A binder for this site on a SnoaL-like domain-containing protein faces a mixed surface. Aromatic and aliphatic side chains lie among charged groups and loops with exposed backbone, so the binder must cover the greasy parts without stranding polar atoms away from water. Every statement here about structure or binding comes from computation, not from experiment.

Target sequence: MSGAWWLMQGDTRVGELQHYVTDQPTFLCRFTPGPGWEAVRTRFQDWEALHGPDADGSRTAEVIKPIMDLGLTLVPQDRGESLVLFKECIVRIEGDTARVRWWT

Starting design, a 72-residue minibinder: SMTRKERLEEKAKNEARKVYREAMKALAEKVKKMKEEGAPPAEVEKTEDEGVTYIDVLFAKALMDIEELFAQ

The two are predicted to dock like this:
């Protein structure tokens, strides 16, 4: 498993994740914004800001679906295969921290 | 005046909502049991947050899959 990834939207670097500790099942990473971050930042912030009851999940889905549509990938800086967000991993980003969990 | 296709899509989404509610209920029961068994509060909070995240992502993915199916 790589210790560092580029978060990519197509050919655009959204940011960098550098693993610093494992807190099973989550990798905790330092997140450094890249050129593409501002275009997607509010989507991730909206996800982190979700509070309160959501009895049928509609509000949550409205927040997450736009993120899924961004086509984001984690590309290892070293050896390894790229991971497609929401197919192979889940990434939450808040401030200078990214939390990564592998799906399967 | 929904079309048949629109009715089938809404039915599929309603089934996904049912699964979401059941999963959230099961998570809530797990969290309650952890508290009753004296698990550390930080461990309880982590379990709940990670479970909610996972269930939310699965639900959003299910809705996208349904919408793609009926857009063809």
């Amino acid at each position: 498993m790589s210790g560092a990834w580029w978060l990519m939207q197509g050919d655009t670097r959204v940011g960098e994740l550098q693993h610093y500790v494992t807190d099973q099942p989550t990798f905790l990473c330092r997140f450094t914004p890249g050129p593409g971050w501002e275009a997607v930042r509010t989507r991730f912030q909206d996800w982190e800001a979700l509070h309160g009851p959501d009895a049928d999940g509609s509000r949550t889905a409205e927040v997450i679906k736009p993120i899924m549509d961004l086509g984001l990938t984690l590309v290892p800086q070293d050896r390894g295969e790229s991971l497609v967000l929401f197919k192979e991993c889940i990434v939450r980003i808040e401030g200078d921290t990214a939390r990564v969990r592998w799906w399967t | 005046s929904m079309t048949r296709k629109e009715r089938l899509e809404e039915k599929a989404k309603n089934e996904a909502r049912k699964v979401y509610r059941e999963a959230m209920k099961a998570l809530a029961e797990k969290v309650k049991k952890m508290k009753e068994e004296g698990a550390p509060p930080a461990e309880v909070e982590k379990t709940e947050d990670e479970g909610v995240t996972y269930i939310d992502v699965l639900f959003a993915k299910a809705l996208m899959d349904i919408e793609e199916l009926f857009a063809q």

The binder meets the target mainly through its second helix, with a smaller contribution from its first. Each variant is made from the best design so far, called the baseline, and compared with it.

The first variant, T53I+D56F+L58Q, alters the second helix. Binder Thr53 hydrogen-bonds to target Arg92, binder Asp56 rests against target Thr60, and binder Leu58 touches target Trp103. Predicted binding is much weaker. The model cannot place this variant reliably, so there are no new contacts to read. Losing a hydrogen-bonding hydroxyl or putting a polar amide beside the tryptophan could each hurt, but the edits cannot be separated.

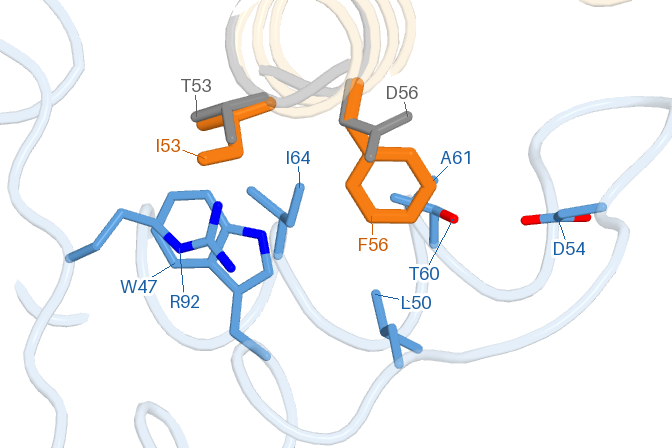
D56F and T53I laid onto the baseline pose near target Thr60, Ile64 and Arg92, with old side chains gray, new ones orange and target residues blue. Only one of the repeated predictions is pictured each time, with dashes for its possible hydrogen bonds; the text follows the consensus of the predictions, so the two can differ.

E50K reverses the charge of binder Glu50, which lies against target Pro25. By the model, this variant is less likely to bind, and its placement is uncertain. The site includes target Arg92 and Arg101, which may make an acid more welcome than another positive charge.

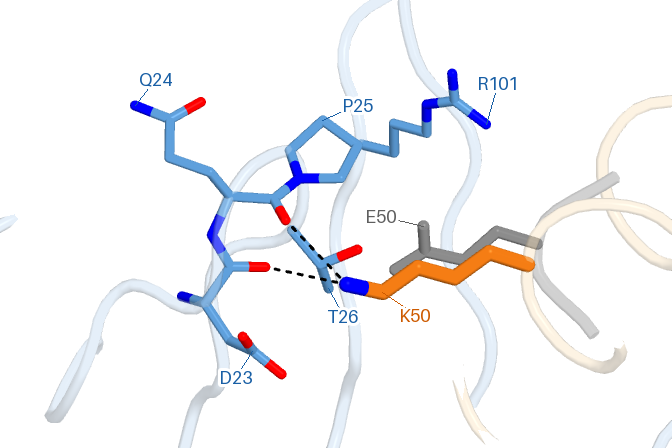
E50K with target Asp23, Pro25, Thr26 and Arg101.

E50Y+A60R+L63R replaces the same glutamate, along with binder Ala60, which touches target Ile64, and binder Leu63, which only grazes target Ala61 and Lys65. The calculation strongly disfavors it. No dependable complex emerges. Plausibly, two new arginines sit poorly near target Lys65 and its nonpolar neighbors, though the tyrosine may share the blame.

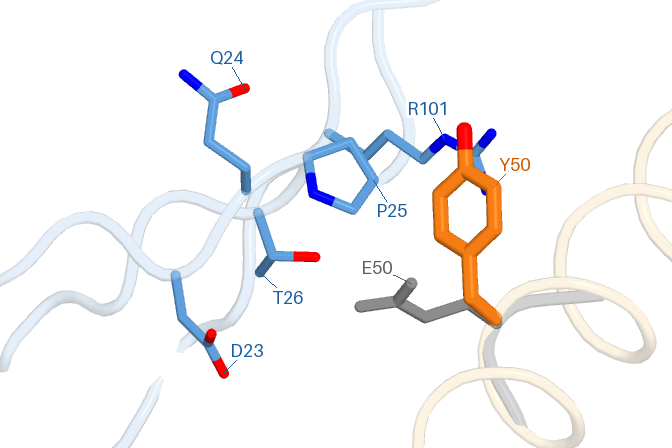
E50Y laid onto the baseline pose beside target Pro25, Thr26 and Arg101.

A60V adds two methyl groups to the binder alanine facing target Ile64. Predicted binding becomes much stronger, and this variant is the new baseline. Binder Val60 reaches target Thr60, Ala61, Ile64, Lys65 and Met68, spanning successive turns of a helix. Valine forms helices less readily than alanine, so the gain probably comes from filling space and burying nonpolar surface.

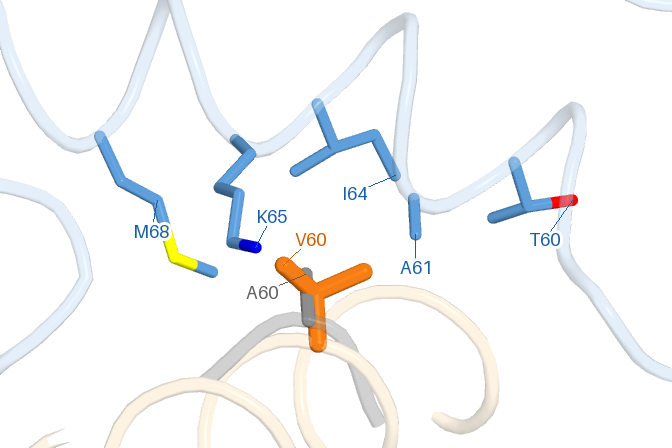
A60V with target Thr60, Ala61, Ile64, Lys65 and Met68.

F59N+K61A+E67Q changes three kinds of contact. Binder Phe59 covers target Gly57, and binder Glu67 forms a salt bridge with target Lys65. Binder Lys61 lies along target Met68 and Trp103 while hydrogen-bonding to the backbone of target Phe86. The model finds this variant far less likely to bind and gives it no trustworthy position. An aromatic ring, a long side chain and a charge pair disappear together, and any of them might matter.

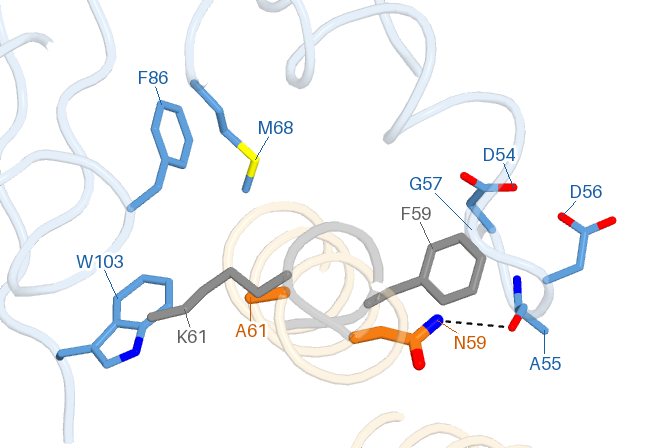
K61A and F59N with target Gly57, Met68, Phe86 and Trp103.

K46W+F59Q+E67W again edits the binder's partners for target Gly57 and Lys65. It also replaces binder Lys46, which pairs with target Asp23 and hydrogen-bonds to the backbone of target Gln24. It is heavily disfavored by the calculation. The geometry is unresolved, but tryptophan cannot form either salt bridge, so the helix may lose an anchor at each end of the interface.

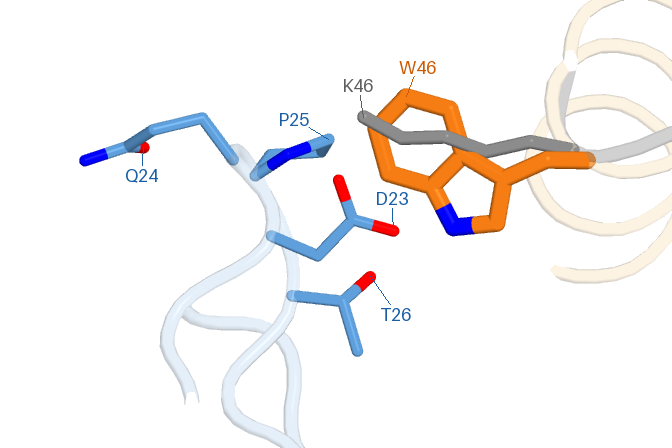
K46W laid onto the baseline pose near target Asp23, Gln24 and Pro25.

In E45K+V52A+V60A, binder Glu45 and Val52 have no lasting contact with the target, whereas Val60 sits against the target helix. Predicted binding falls sharply. Binder Ala60 keeps target Ala61, Ile64 and Met68 but loses Thr60 and Lys65. The hydrogen bond from binder Tyr20 to target Thr60 also goes, and binder Glu50 approaches the like-charged target Asp23. Given the effect of A60V alone, its reversal is the likeliest cause, although the other edits could act indirectly.

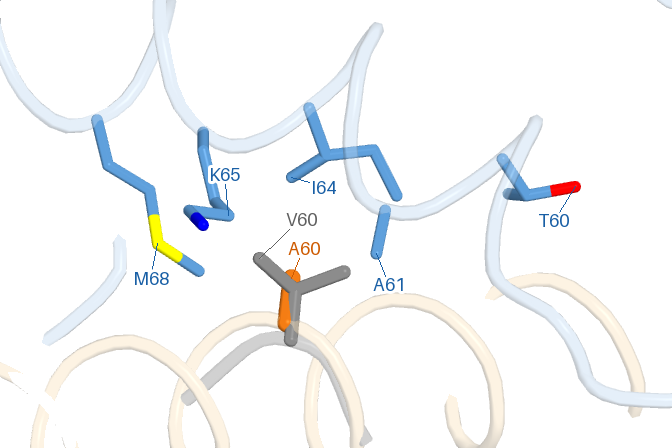
V60A with target Thr60, Ala61, Ile64, Lys65 and Met68.

Y20F removes one hydroxyl from the first helix, where binder Tyr20 rests on the target loop at Asp56 and Gly57 and hydrogen-bonds to target Thr60. Predicted binding is weaker. Binder Phe20 retains only the contact with target Gly57, suggesting that the hydroxyl helps hold the ring in place in this baseline.

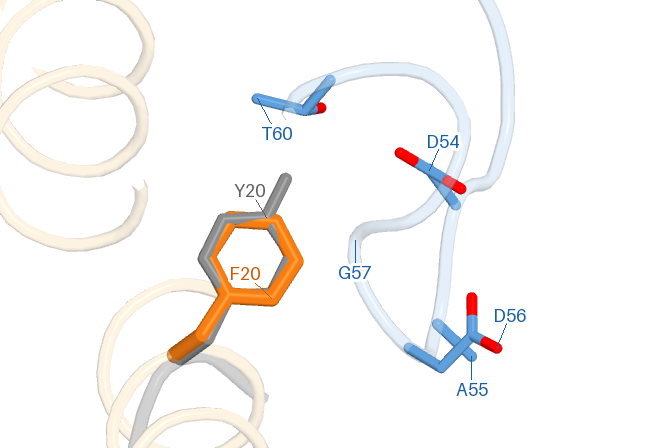
Y20F with target Asp56, Gly57 and Thr60.

V57F enlarges binder Val57, which nestles among target Trp47, Phe86, Ile90 and Trp103. The result is much less likely to bind, by the model. Binder Phe57 no longer reaches target Trp47, and binder Lys61 loses its hold on target Met68, Phe86 and Trp103. A new salt bridge from binder Asp49 to target Arg92 does not compensate. The ring is probably too bulky: a hydrophobic pocket selects for shape as well as greasiness.

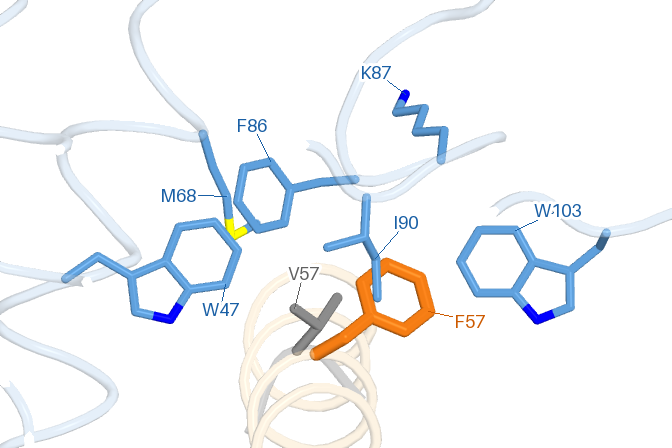
V57F with target Trp47, Met68, Phe86, Ile90 and Trp103.

K46P+Y54I+V60I edits the binder lysine paired with target Asp23, the tyrosine against target Arg101 and Trp103, and the valine on the target helix. The calculation disfavors it by a wide margin and settles on no reliable arrangement. Proline lacks the backbone hydrogen that helices use for bonding, and either isoleucine could fit badly, so no single cause can be assigned.

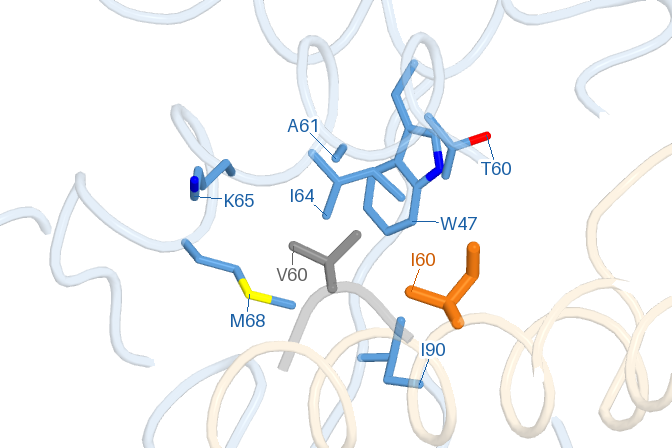
V60I laid onto the baseline pose near target Thr60, Ile64, Lys65 and Met68.

Y20H puts a smaller, more polar ring where binder Tyr20 meets target Asp56, Gly57 and Thr60. Predicted binding is far weaker. Binder His20 makes no persistent contact, and the binder shifts, separating its Arg21, Tyr54 and Val60 from target Ala55, Trp103 and Ala61, respectively. This position therefore seems to help orient both helices.

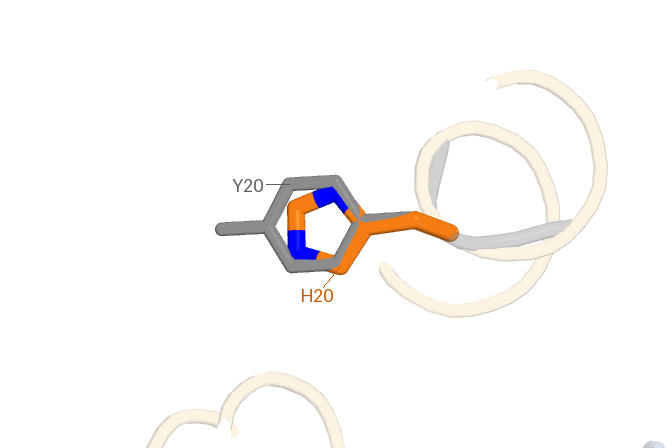
Y20H with the old binder laid onto the new pose and no target residue close enough to draw.

Y20N offers the same target loop a short amide in place of the tyrosine. By the model, binding is much less likely. Binder Asn20 only brushes target Ala55. Farther away, binder Lys46 loses its hydrogen bond to target Gln24, and binder Glu50 leaves target Pro25. Asparagine can form hydrogen bonds, but apparently lacks the reach and flat surface needed here.

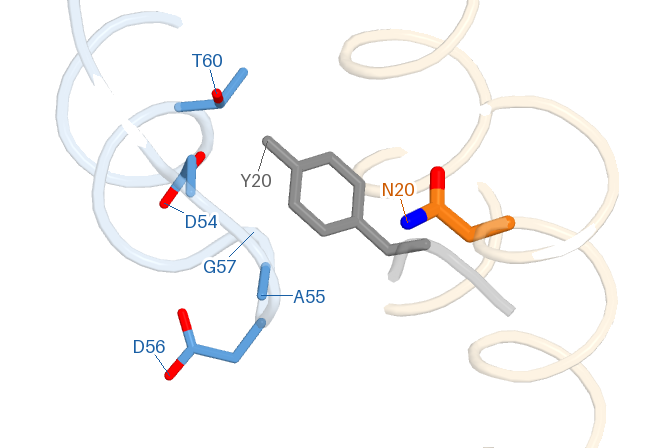
Y20N with target Ala55, Asp56, Gly57 and Thr60.

Y20K swaps that tyrosine for a flexible, positive side chain beside the target's acidic loop. This variant is strongly disfavored by the calculation. Binder Lys20 hydrogen-bonds to the backbone of target Asp54 and Ala55, but the binder moves, and its Lys46 loses packing against target Asp23 and the bond to target Gln24. The new local bonds seem a poor trade for the ring and the original alignment.

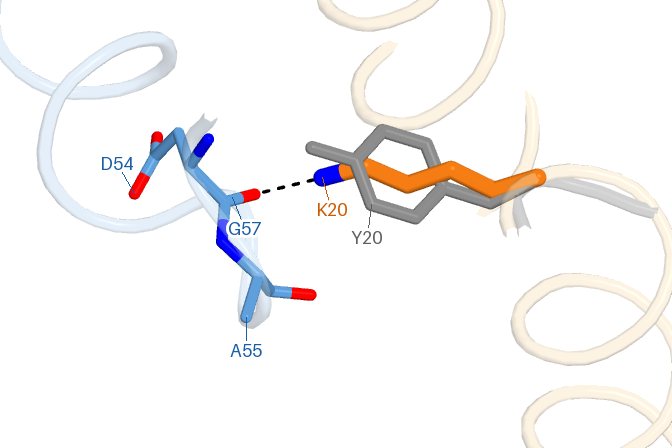
Y20K with the old binder laid onto the new pose, near target Asp54, Ala55 and Gly57.

Y20F+D56R+L58F edits both helices. Besides removing the hydroxyl that bonds to target Thr60, it replaces binder Asp56, which touches target Thr60 and Ile64, and binder Leu58, next to target Trp103. The calculation favors this variant, and all three edits join Val60 in the baseline.

Binder Arg56 keeps the aspartate's contacts and extends to target Leu50, lying against it and hydrogen-bonding to its backbone. Binder Phe58 meets target Trp103, and binder Phe20 covers target Asp56 and Gly57. Elsewhere, binder Asp49 gains a salt bridge to target Arg92, while some contacts go, including a hydrogen bond from binder Glu50 to target Thr26. Since Y20F alone is disfavored, the gain probably comes from the arginine's reach, the aromatic contact at position 58, or both.

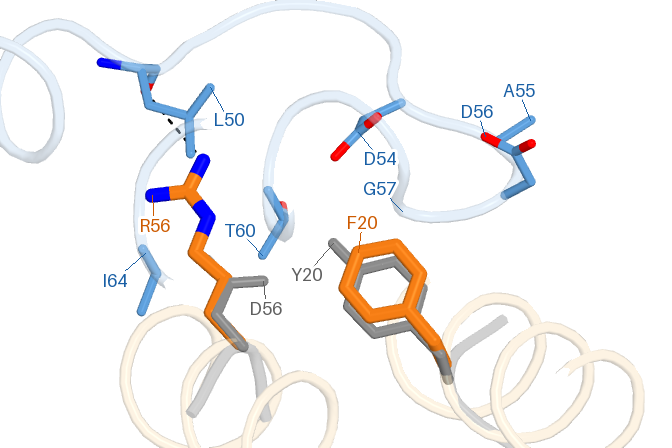
Y20F and D56R with target Leu50, Asp56, Gly57, Thr60 and Ile64.

T53D+V60L+E67W changes the binder threonine bonded to target Arg92, the valine against the target helix, and the glutamate paired with target Lys65. Predicted binding drops steeply, and the model offers no credible placement. Leucine may overfill the space that suits valine, but the lost salt bridge or the new aspartate could also be responsible.

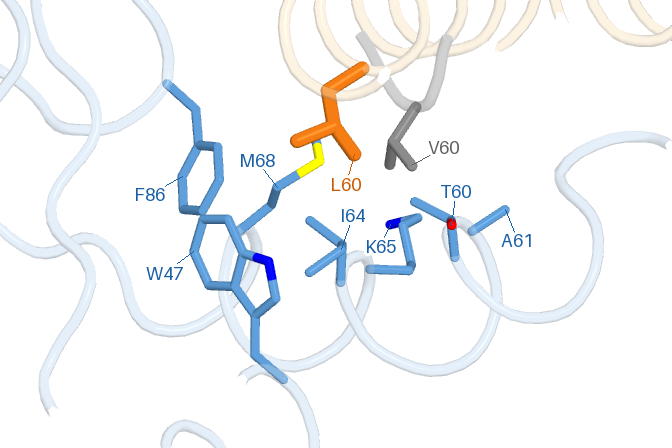
V60L with target Thr60, Ile64, Lys65 and Met68.

F59R puts a charge where binder Phe59 lies over target Gly57. The model rates this variant far less likely to bind. The binder docks differently, with its Arg59 against target Trp103. Glycine leaves the backbone open to a flat nonpolar ring, and losing that fit may unseat the binder.

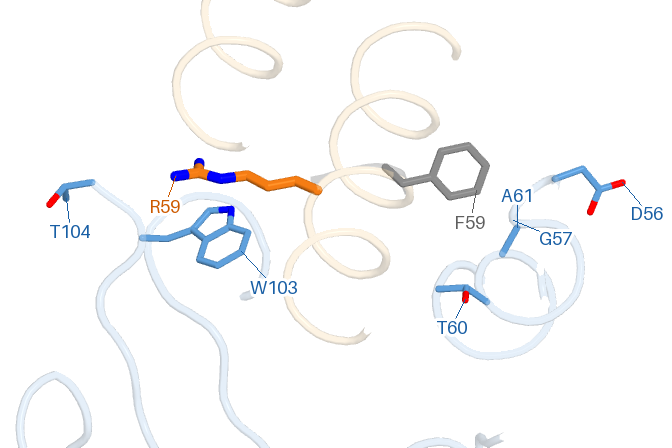
F59R with target Asp56, Gly57, Thr60 and Trp103.

The best design overall carries Y20F+D56R+L58F+A60V. Its predicted binding is much stronger than that of the starting design, and its interface is modelled with confidence.

Final sequence: SMTRKERLEEKAKNEARKVFREAMKALAEKVKKMKEEGAPPAEVEKTEDEGVTYIRVFFVKALMDIEELFAQ

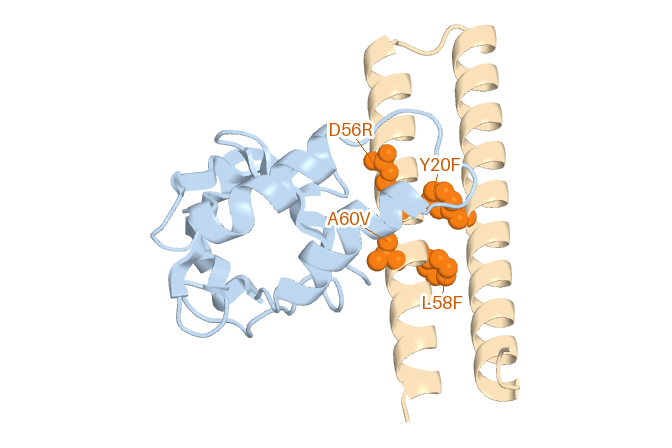
The whole final complex, with the target pale blue, the binder pale orange and the side chains that differ from the start as orange spheres.

For this target, the predictions favor a helix with compact hydrophobic side chains at its center. Binder Val57 fits among target Trp47, Phe86, Ile90 and Trp103, while binder Val60, the only edit shown to help by itself, fits against the target helix around Ile64. Around them, binder Tyr54, Phe58 and Lys61 meet target Trp103, and binder Met64 covers target Lys65 and Met68. The target loop at Gly57 is best served by six-membered aromatic rings at binder positions 20 and 59. Tyrosine beats phenylalanine at 20 in the direct comparison, although the best design carries phenylalanine.

The favored design surrounds this core with polar partners: binder Lys46 for target Asp23, binder Asp49 and Thr53 for target Arg92, binder Arg56 for the backbone of target Leu50, and binder Glu67 for target Lys65. Their individual contributions remain untested. The predictions argue against a bulky ring at binder position 57, lysine at 50, arginine at 59, and smaller polar or positively charged residues at 20. At 60, alanine appears too small, and every variant with something larger than valine is disfavored, though always alongside other edits.